The target was carbon monoxide dehydrogenase subunit G from Sulfolobus acidocaldarius.

Target sequence: MSLNRICGRFSVLDLVKTLQFIGDQNNFVGCIPNIVSANENTFKAKVKALGLPLTVKGELYKYEISPETLILTVGLRVKTTGAVIDIITRSKVKEDGSQVIWDTQYNIAGPLKILLKPLLESVTEQTVVDTIECIKLRTTS

Starting nanobody sequence: EVQLVESGGGLVQAGGSLRLSCVASGITLKNRLLAWYRQPPGNERDWVATILREVTFYADSVKGRFTVSRDNAKNTLYLQMNSLEPEDTATYYCWDRALDIWGQGTLVTVSS

All structures and outcomes described here were computed, by predicting each complex and scoring its interface, and none was measured.

The first trial made the swaps R53Y/V55N in the binder's CDR2 (residues are numbered sequentially along each chain). Arg53 had hydrogen-bonded to the backbone of target Asp96 and Gly97, while Val55 lay against the target's helical Leu15 and Leu19. The variant was predicted to bind far worse than the starting design, which remained the current lead. It could not be placed reliably on the target, though a polar asparagine would plausibly be a poor partner for leucines.

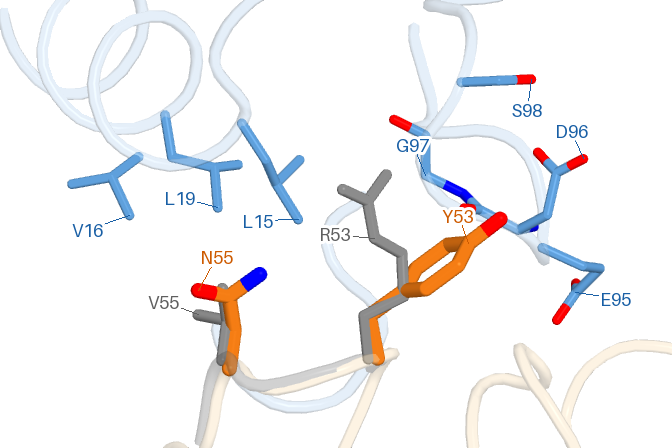
R53Y/V55N laid onto the starting pose near target Leu15, Leu19, Asp96 and Gly97, with old side chains gray, new ones orange and target residues blue. The close-ups each come from a single predicted structure, whose polar contacts are dashed; the text goes by what most predictions agree on, which may be fewer bonds.

The second trial was R32Y/F57Y. Binder Arg32, in CDR1, had only grazed target Glu95, whereas Phe57, in CDR2, rested on target Leu19, Pro67 and Leu70. By the score, the pair was far inferior to the current lead. No dependable binding geometry emerged. The hydroxyl added at position 57 may have been hard to accommodate on this nonpolar patch.

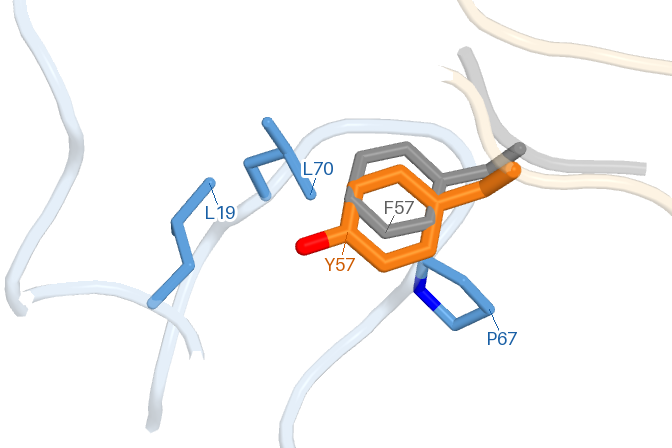
F57Y beside target Leu19, Pro67 and Leu70.

Next, R53Y/A98E replaced the arginine that bonded to the target's Asp96 and Gly97 backbone, along with CDR3 Ala98, which touched target Glu95. Predicted binding was far worse, and the new contacts were uncertain. A glutamate beside Glu95 could have caused charge repulsion, but the tyrosine was also a suspect.

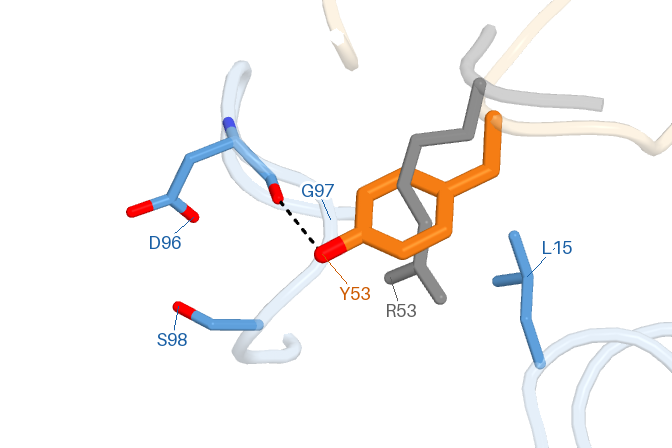
R53Y with target Leu15, Asp96, Gly97 and Ser98.

The fourth trial, T50K/F57S, altered CDR2 Thr50, which lay against target Glu68 and hydrogen-bonded to its backbone, and Phe57, which covered the neighboring Pro67 and Leu70. This design proved far inferior by the score. Its position on the target was unresolved. Lysine was probably too long to reproduce threonine's close hydrogen bond, and serine offered little to replace an aromatic ring.

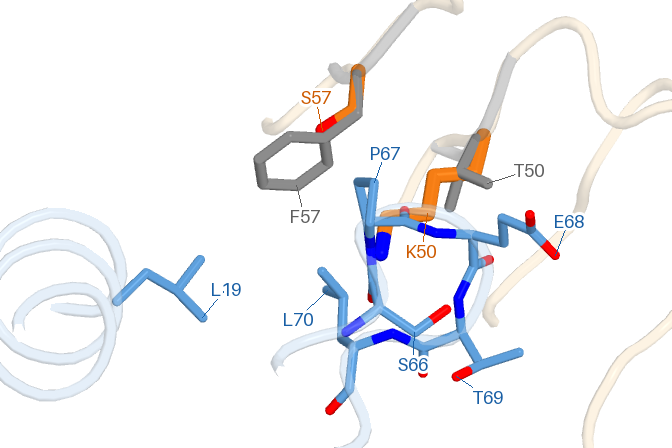
T50K/F57S superimposed on the earlier pose, with target Leu19, Pro67, Glu68 and Leu70.

T50N/R97V changed the same threonine together with CDR3 Arg97. That arginine had hydrogen-bonded to the backbone of target Thr69 and Val93 and formed a salt bridge with Glu95, although it also sat near the target's positively charged Lys92. The variant was predicted to bind far worse. It lacked a trustworthy pose, but a valine side chain forms neither hydrogen bonds nor salt bridges, which may have mattered in such polar surroundings.

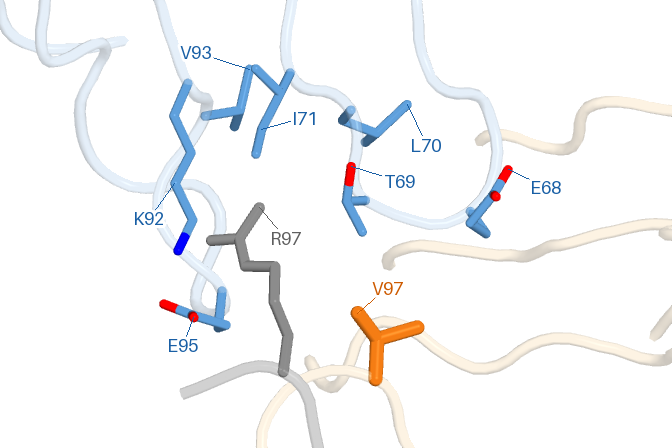
R97V among target Thr69, Lys92, Val93 and Glu95.

The sixth trial introduced L33Y/T50S. Leu33, in CDR1, had nestled against target Thr69 and Leu70, its backbone bonding to Glu95, while binder Thr50 held the backbone of target Glu68. The result was inferior by the score, with no well-defined complex. Serine retained a hydroxyl, so the bulk of tyrosine or the loss of threonine's methyl group might have been responsible.

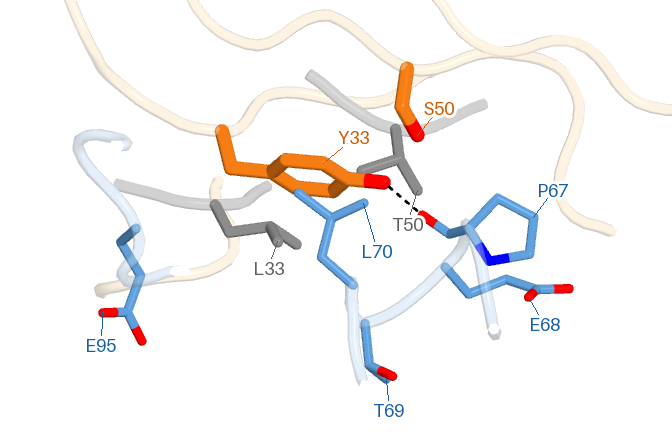
L33Y/T50S near target Glu68, Thr69, Leu70 and Glu95.

L33G/R97L removed the binder side chain that touched target Thr69 and Leu70, and put leucine in place of the arginine paired with target Glu95. Binding was predicted to be much worse, and no contacts could be assigned with confidence. Glycine probably left a gap, while leucine, like valine before it, offered nothing to the nearby charges.

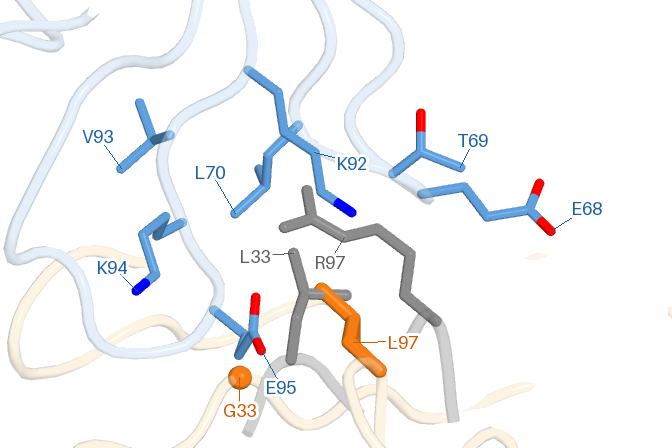
L33G/R97L with target Thr69, Leu70, Lys92 and Glu95.

In the eighth trial, R32P/L33I changed adjacent CDR1 residues, one at the fringe of target Glu95 and the other against target Thr69 and Leu70. The score placed this variant as far inferior. The model gave no settled arrangement to explain why, although proline's constrained backbone and isoleucine's branching near the main chain could each have distorted the loop.

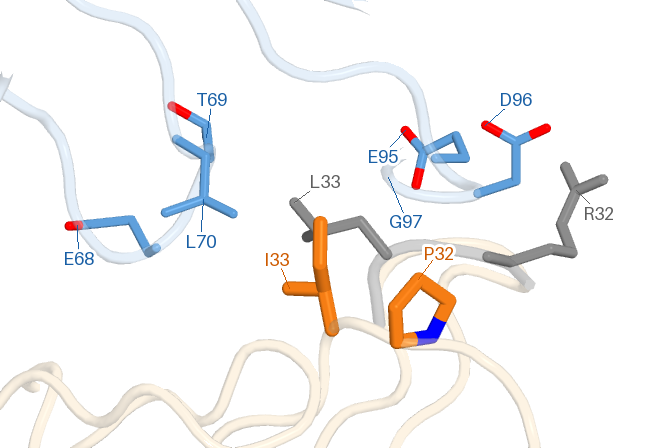
R32P/L33I near target Thr69, Leu70, Glu95 and Asp96.

L33Y/L52F put aromatic rings in place of binder leucines that both touched target Leu70; Leu52, in CDR2, also reached target Val93. The design was predicted to bind far worse and could not be docked convincingly. Larger, rigid side chains may have overcrowded the space around Leu70.

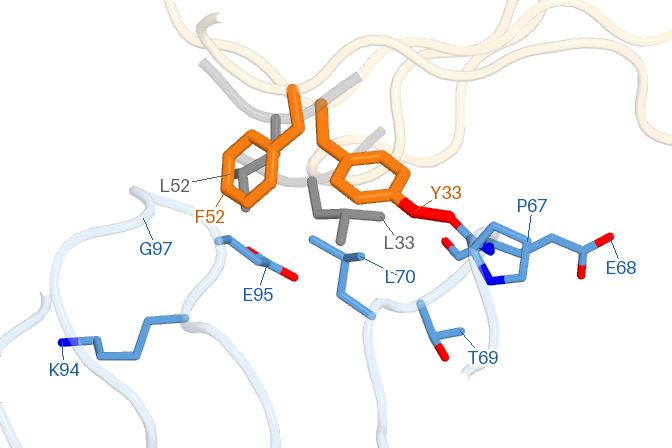
L33Y/L52F beside target Thr69, Leu70, Glu95 and Gly97.

The tenth trial was R53G/F57L. Binder Arg53 had bonded to the target's Asp96 and Gly97 backbone, and Phe57 had spanned target Leu19, Pro67 and Leu70. The variant was inferior by the score. Gly53 made no consistent contact, and Leu57 kept Pro67 and Leu70 but no longer reached Leu19. Elsewhere, binder Leu52 gained contact with target Asp96, while framework Tyr37 lost its hydrogen bond to target Glu68. The smaller side chains apparently gave up more than the rearrangement recovered.

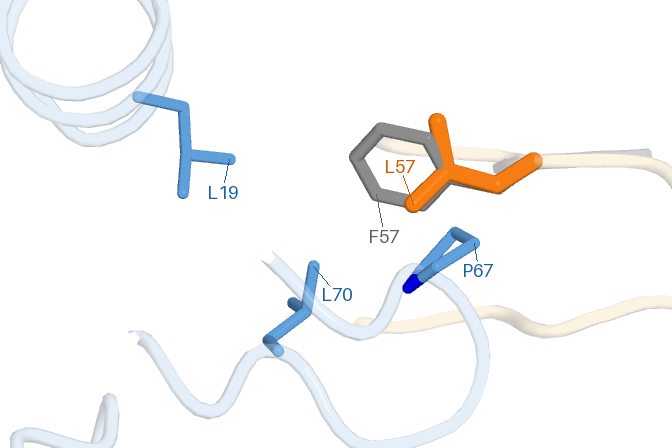
F57L against target Leu19, Pro67 and Leu70.

N31W/R32L made CDR1 more hydrophobic. Asn31 had touched target Asp96 and shared a backbone-to-backbone hydrogen bond with it, and Arg32 had brushed target Glu95. Predicted binding became far worse, with no reliable pose. Large nonpolar residues were probably ill suited to this acidic stretch of the target.

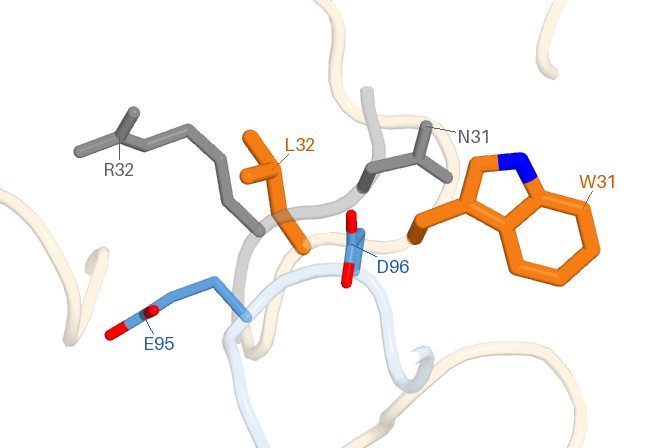
N31W/R32L next to target Glu95 and Asp96.

The twelfth trial, R53H/F57L, again altered the binder's link to the target's Asp96 and Gly97 backbone and its ring on target Leu19, Pro67 and Leu70. This combination was predicted to bind worse than the current lead, still the starting design. Its contacts remained uncertain. The leucine shared with the tenth trial was a possible cause, but histidine could also have contributed.

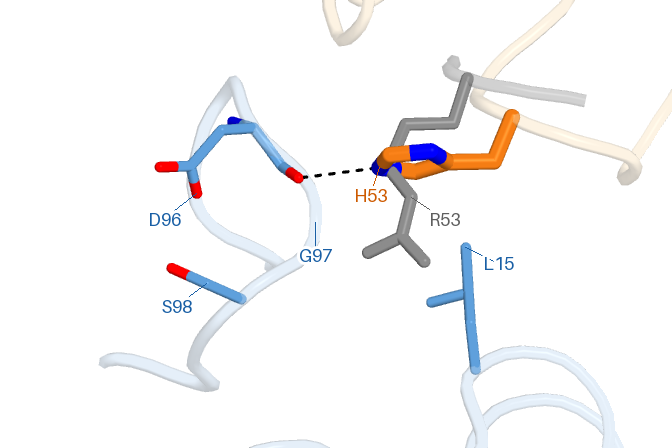
R53H near target Leu15, Asp96, Gly97 and Ser98.

R32K/R97D kept the positive charge at the binder position skirting target Glu95 and reversed it at position 97, where arginine had bonded to target Thr69, Val93 and Glu95 while lying close to Lys92. The variant was superior by the score and became the current lead, carrying both swaps forward.

Asp97 formed a salt bridge with target Lys92, and Lys32 only grazed target Asp96. Binder Leu52 gained packing against target Asp96 and Gly97. In exchange, binder Leu33 lost contact with target Thr69, and binder Tyr37 and Arg53 lost their hydrogen bonds to target Glu68 and Gly97, respectively. Turning repulsion from Lys92 into attraction was the likeliest explanation, although neither swap was tested alone.

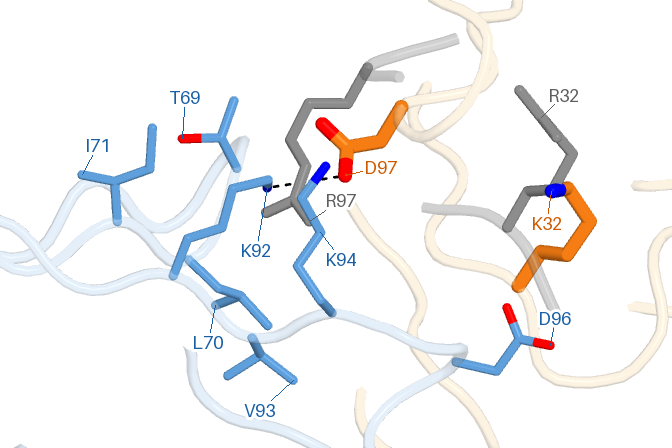
R32K/R97D with target Thr69, Lys92, Val93 and Asp96.

On this background, L33Y/T50L replaced the binder leucine touching target Leu70 and the threonine bonded to the backbone of target Glu68. The design was predicted to bind far worse, and no credible complex was obtained. Leucine had no hydroxyl to preserve the hydrogen bond, and tyrosine may again have been too large for position 33.

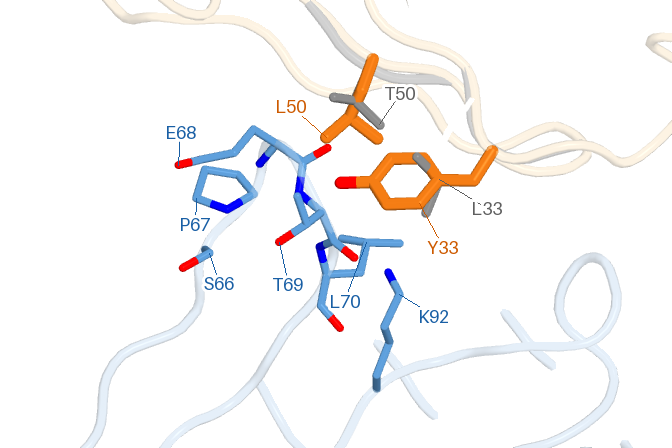
L33Y/T50L overlaid on the earlier pose, beside target Glu68, Thr69 and Leu70.

The fifteenth trial, L33I/F57L, kept both sites hydrophobic. In the current lead, Leu33 met target Leu70, and Phe57 covered target Pro67 and Leu70. By the score the variant was far inferior. Its placement was too uncertain to interpret, but the result suggested that side-chain shape mattered here as well as nonpolar character.

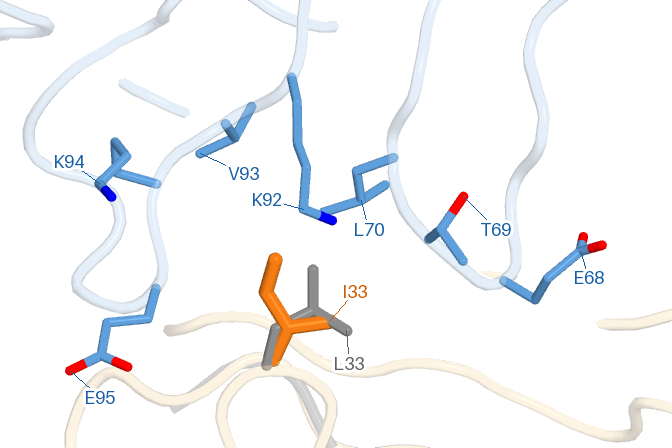
L33I among target Thr69, Leu70, Val93 and Glu95.

L52Y/F57V enlarged one CDR2 side chain and shrank another. Leu52 had sat among target Leu15, Leu70, Val93, Asp96 and Gly97, with binder Phe57 on target Pro67 and Leu70. Far worse binding was predicted, without a clear pose. Tyrosine may not have fitted the leucine's niche, while valine was probably too short to stand in for phenylalanine.

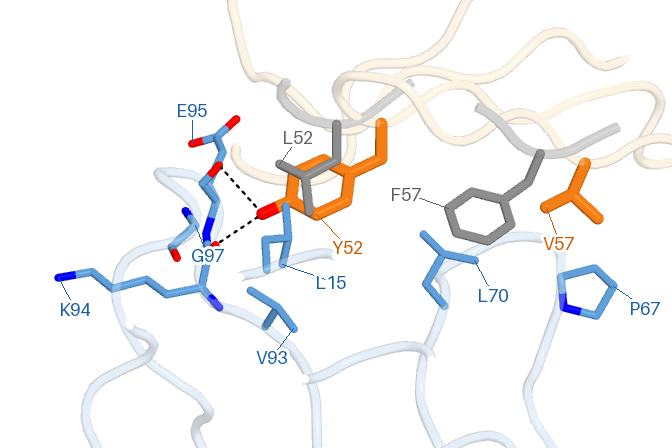
L52Y/F57V near target Leu15, Pro67, Leu70 and Val93.

L52I/R53Q changed that same leucine and its neighbor Arg53, which in the current lead touched target Leu15 and Gly97 and hydrogen-bonded to the Asp96 backbone. The variant was predicted to bind better, and both swaps passed into the current lead.

Ile52 lay against target Leu15, Leu70, Asp96 and Gly97, though no longer Val93. Gln53 kept the Leu15 contact and the bond to Asp96, and binder Leu33 regained target Thr69. A neutral amide evidently sufficed for the backbone bond. The pair may have seated CDR2 more comfortably, but the contacts alone did not explain the gain.

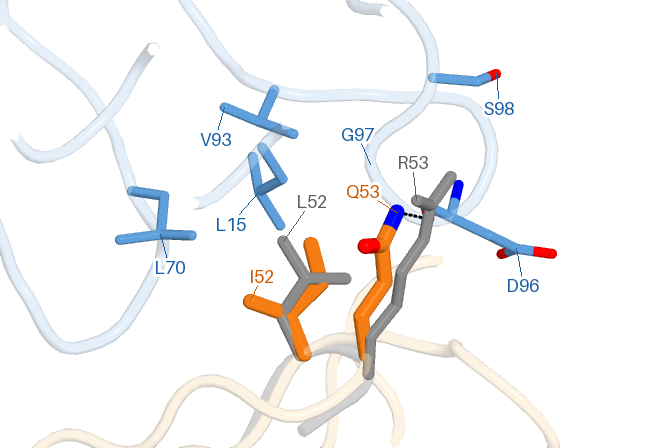
L52I/R53Q with target Leu15, Leu70, Val93, Asp96 and Gly97.

The eighteenth trial, Q53R/F57L, restored arginine where Gln53 met target Leu15 and Asp96, and replaced the binder ring covering target Pro67 and Leu70. It was inferior by the score, so neither swap was kept. Arg53 touched Leu15 and Asp96 and preserved the backbone bond, and binder Val55 gained contact with target Leu15, but Leu57 reached only Pro67. Lost packing on Leu70 was a plausible cause, though it could not be separated from the arginine's return.

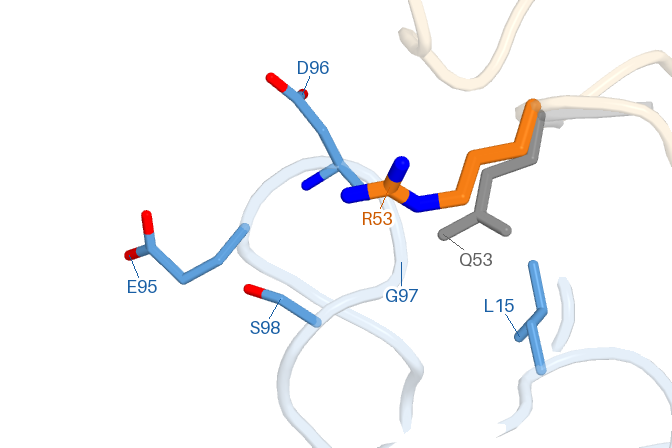
Q53R beside target Leu15, Asp96 and Gly97.

The best design overall came from the seventeenth trial and carried R32K/L52I/R53Q/R97D. It was predicted to bind far better than the starting nanobody, and its interface was modelled with moderate confidence.

Final sequence: EVQLVESGGGLVQAGGSLRLSCVASGITLKNKLLAWYRQPPGNERDWVATIIQEVTFYADSVKGRFTVSRDNAKNTLYLQMNSLEPEDTATYYCWDDALDIWGQGTLVTVSS

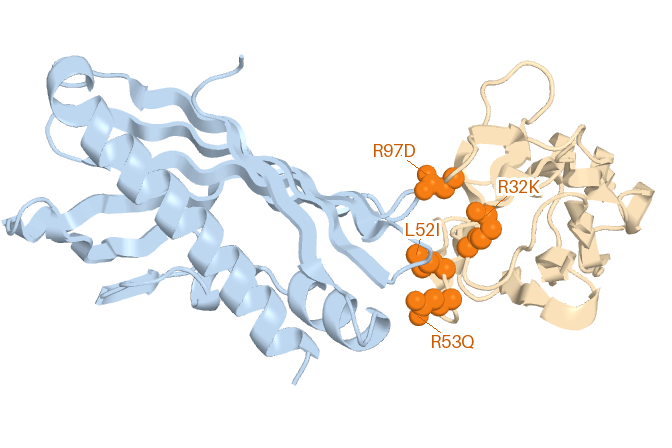
The whole final complex, with the target pale blue, the binder pale orange and the side chains of R32K/L52I/R53Q/R97D as orange spheres.

Against this target, the predictions favored closely fitted nonpolar side chains around target Leu70: leucine at binder position 33, isoleucine at 52 and phenylalanine at 57. Flanking them, binder Val55 met target Leu19, Trp47 covered target Pro67 and Glu68, and Trp95 rested on target Thr69. The favored polar contacts were a short hydrogen-bonding threonine at 50 for the target's Glu68 backbone, glutamine at 53 for its Asp96 backbone, and an acidic residue at 97 facing its Lys92.

The predictions disfavored designs with aromatic residues at binder positions 33, 52 or 53, nonpolar residues at 31, 32 or 97, or any tested replacement of Leu33, Thr50 or Phe57, even a conservative one. Asparagine at 55 and glutamate at 98 each appeared only alongside Tyr53, which left their own effects especially unclear. Because every trial joined two swaps, these preferences were firmer for the combinations than for any single residue.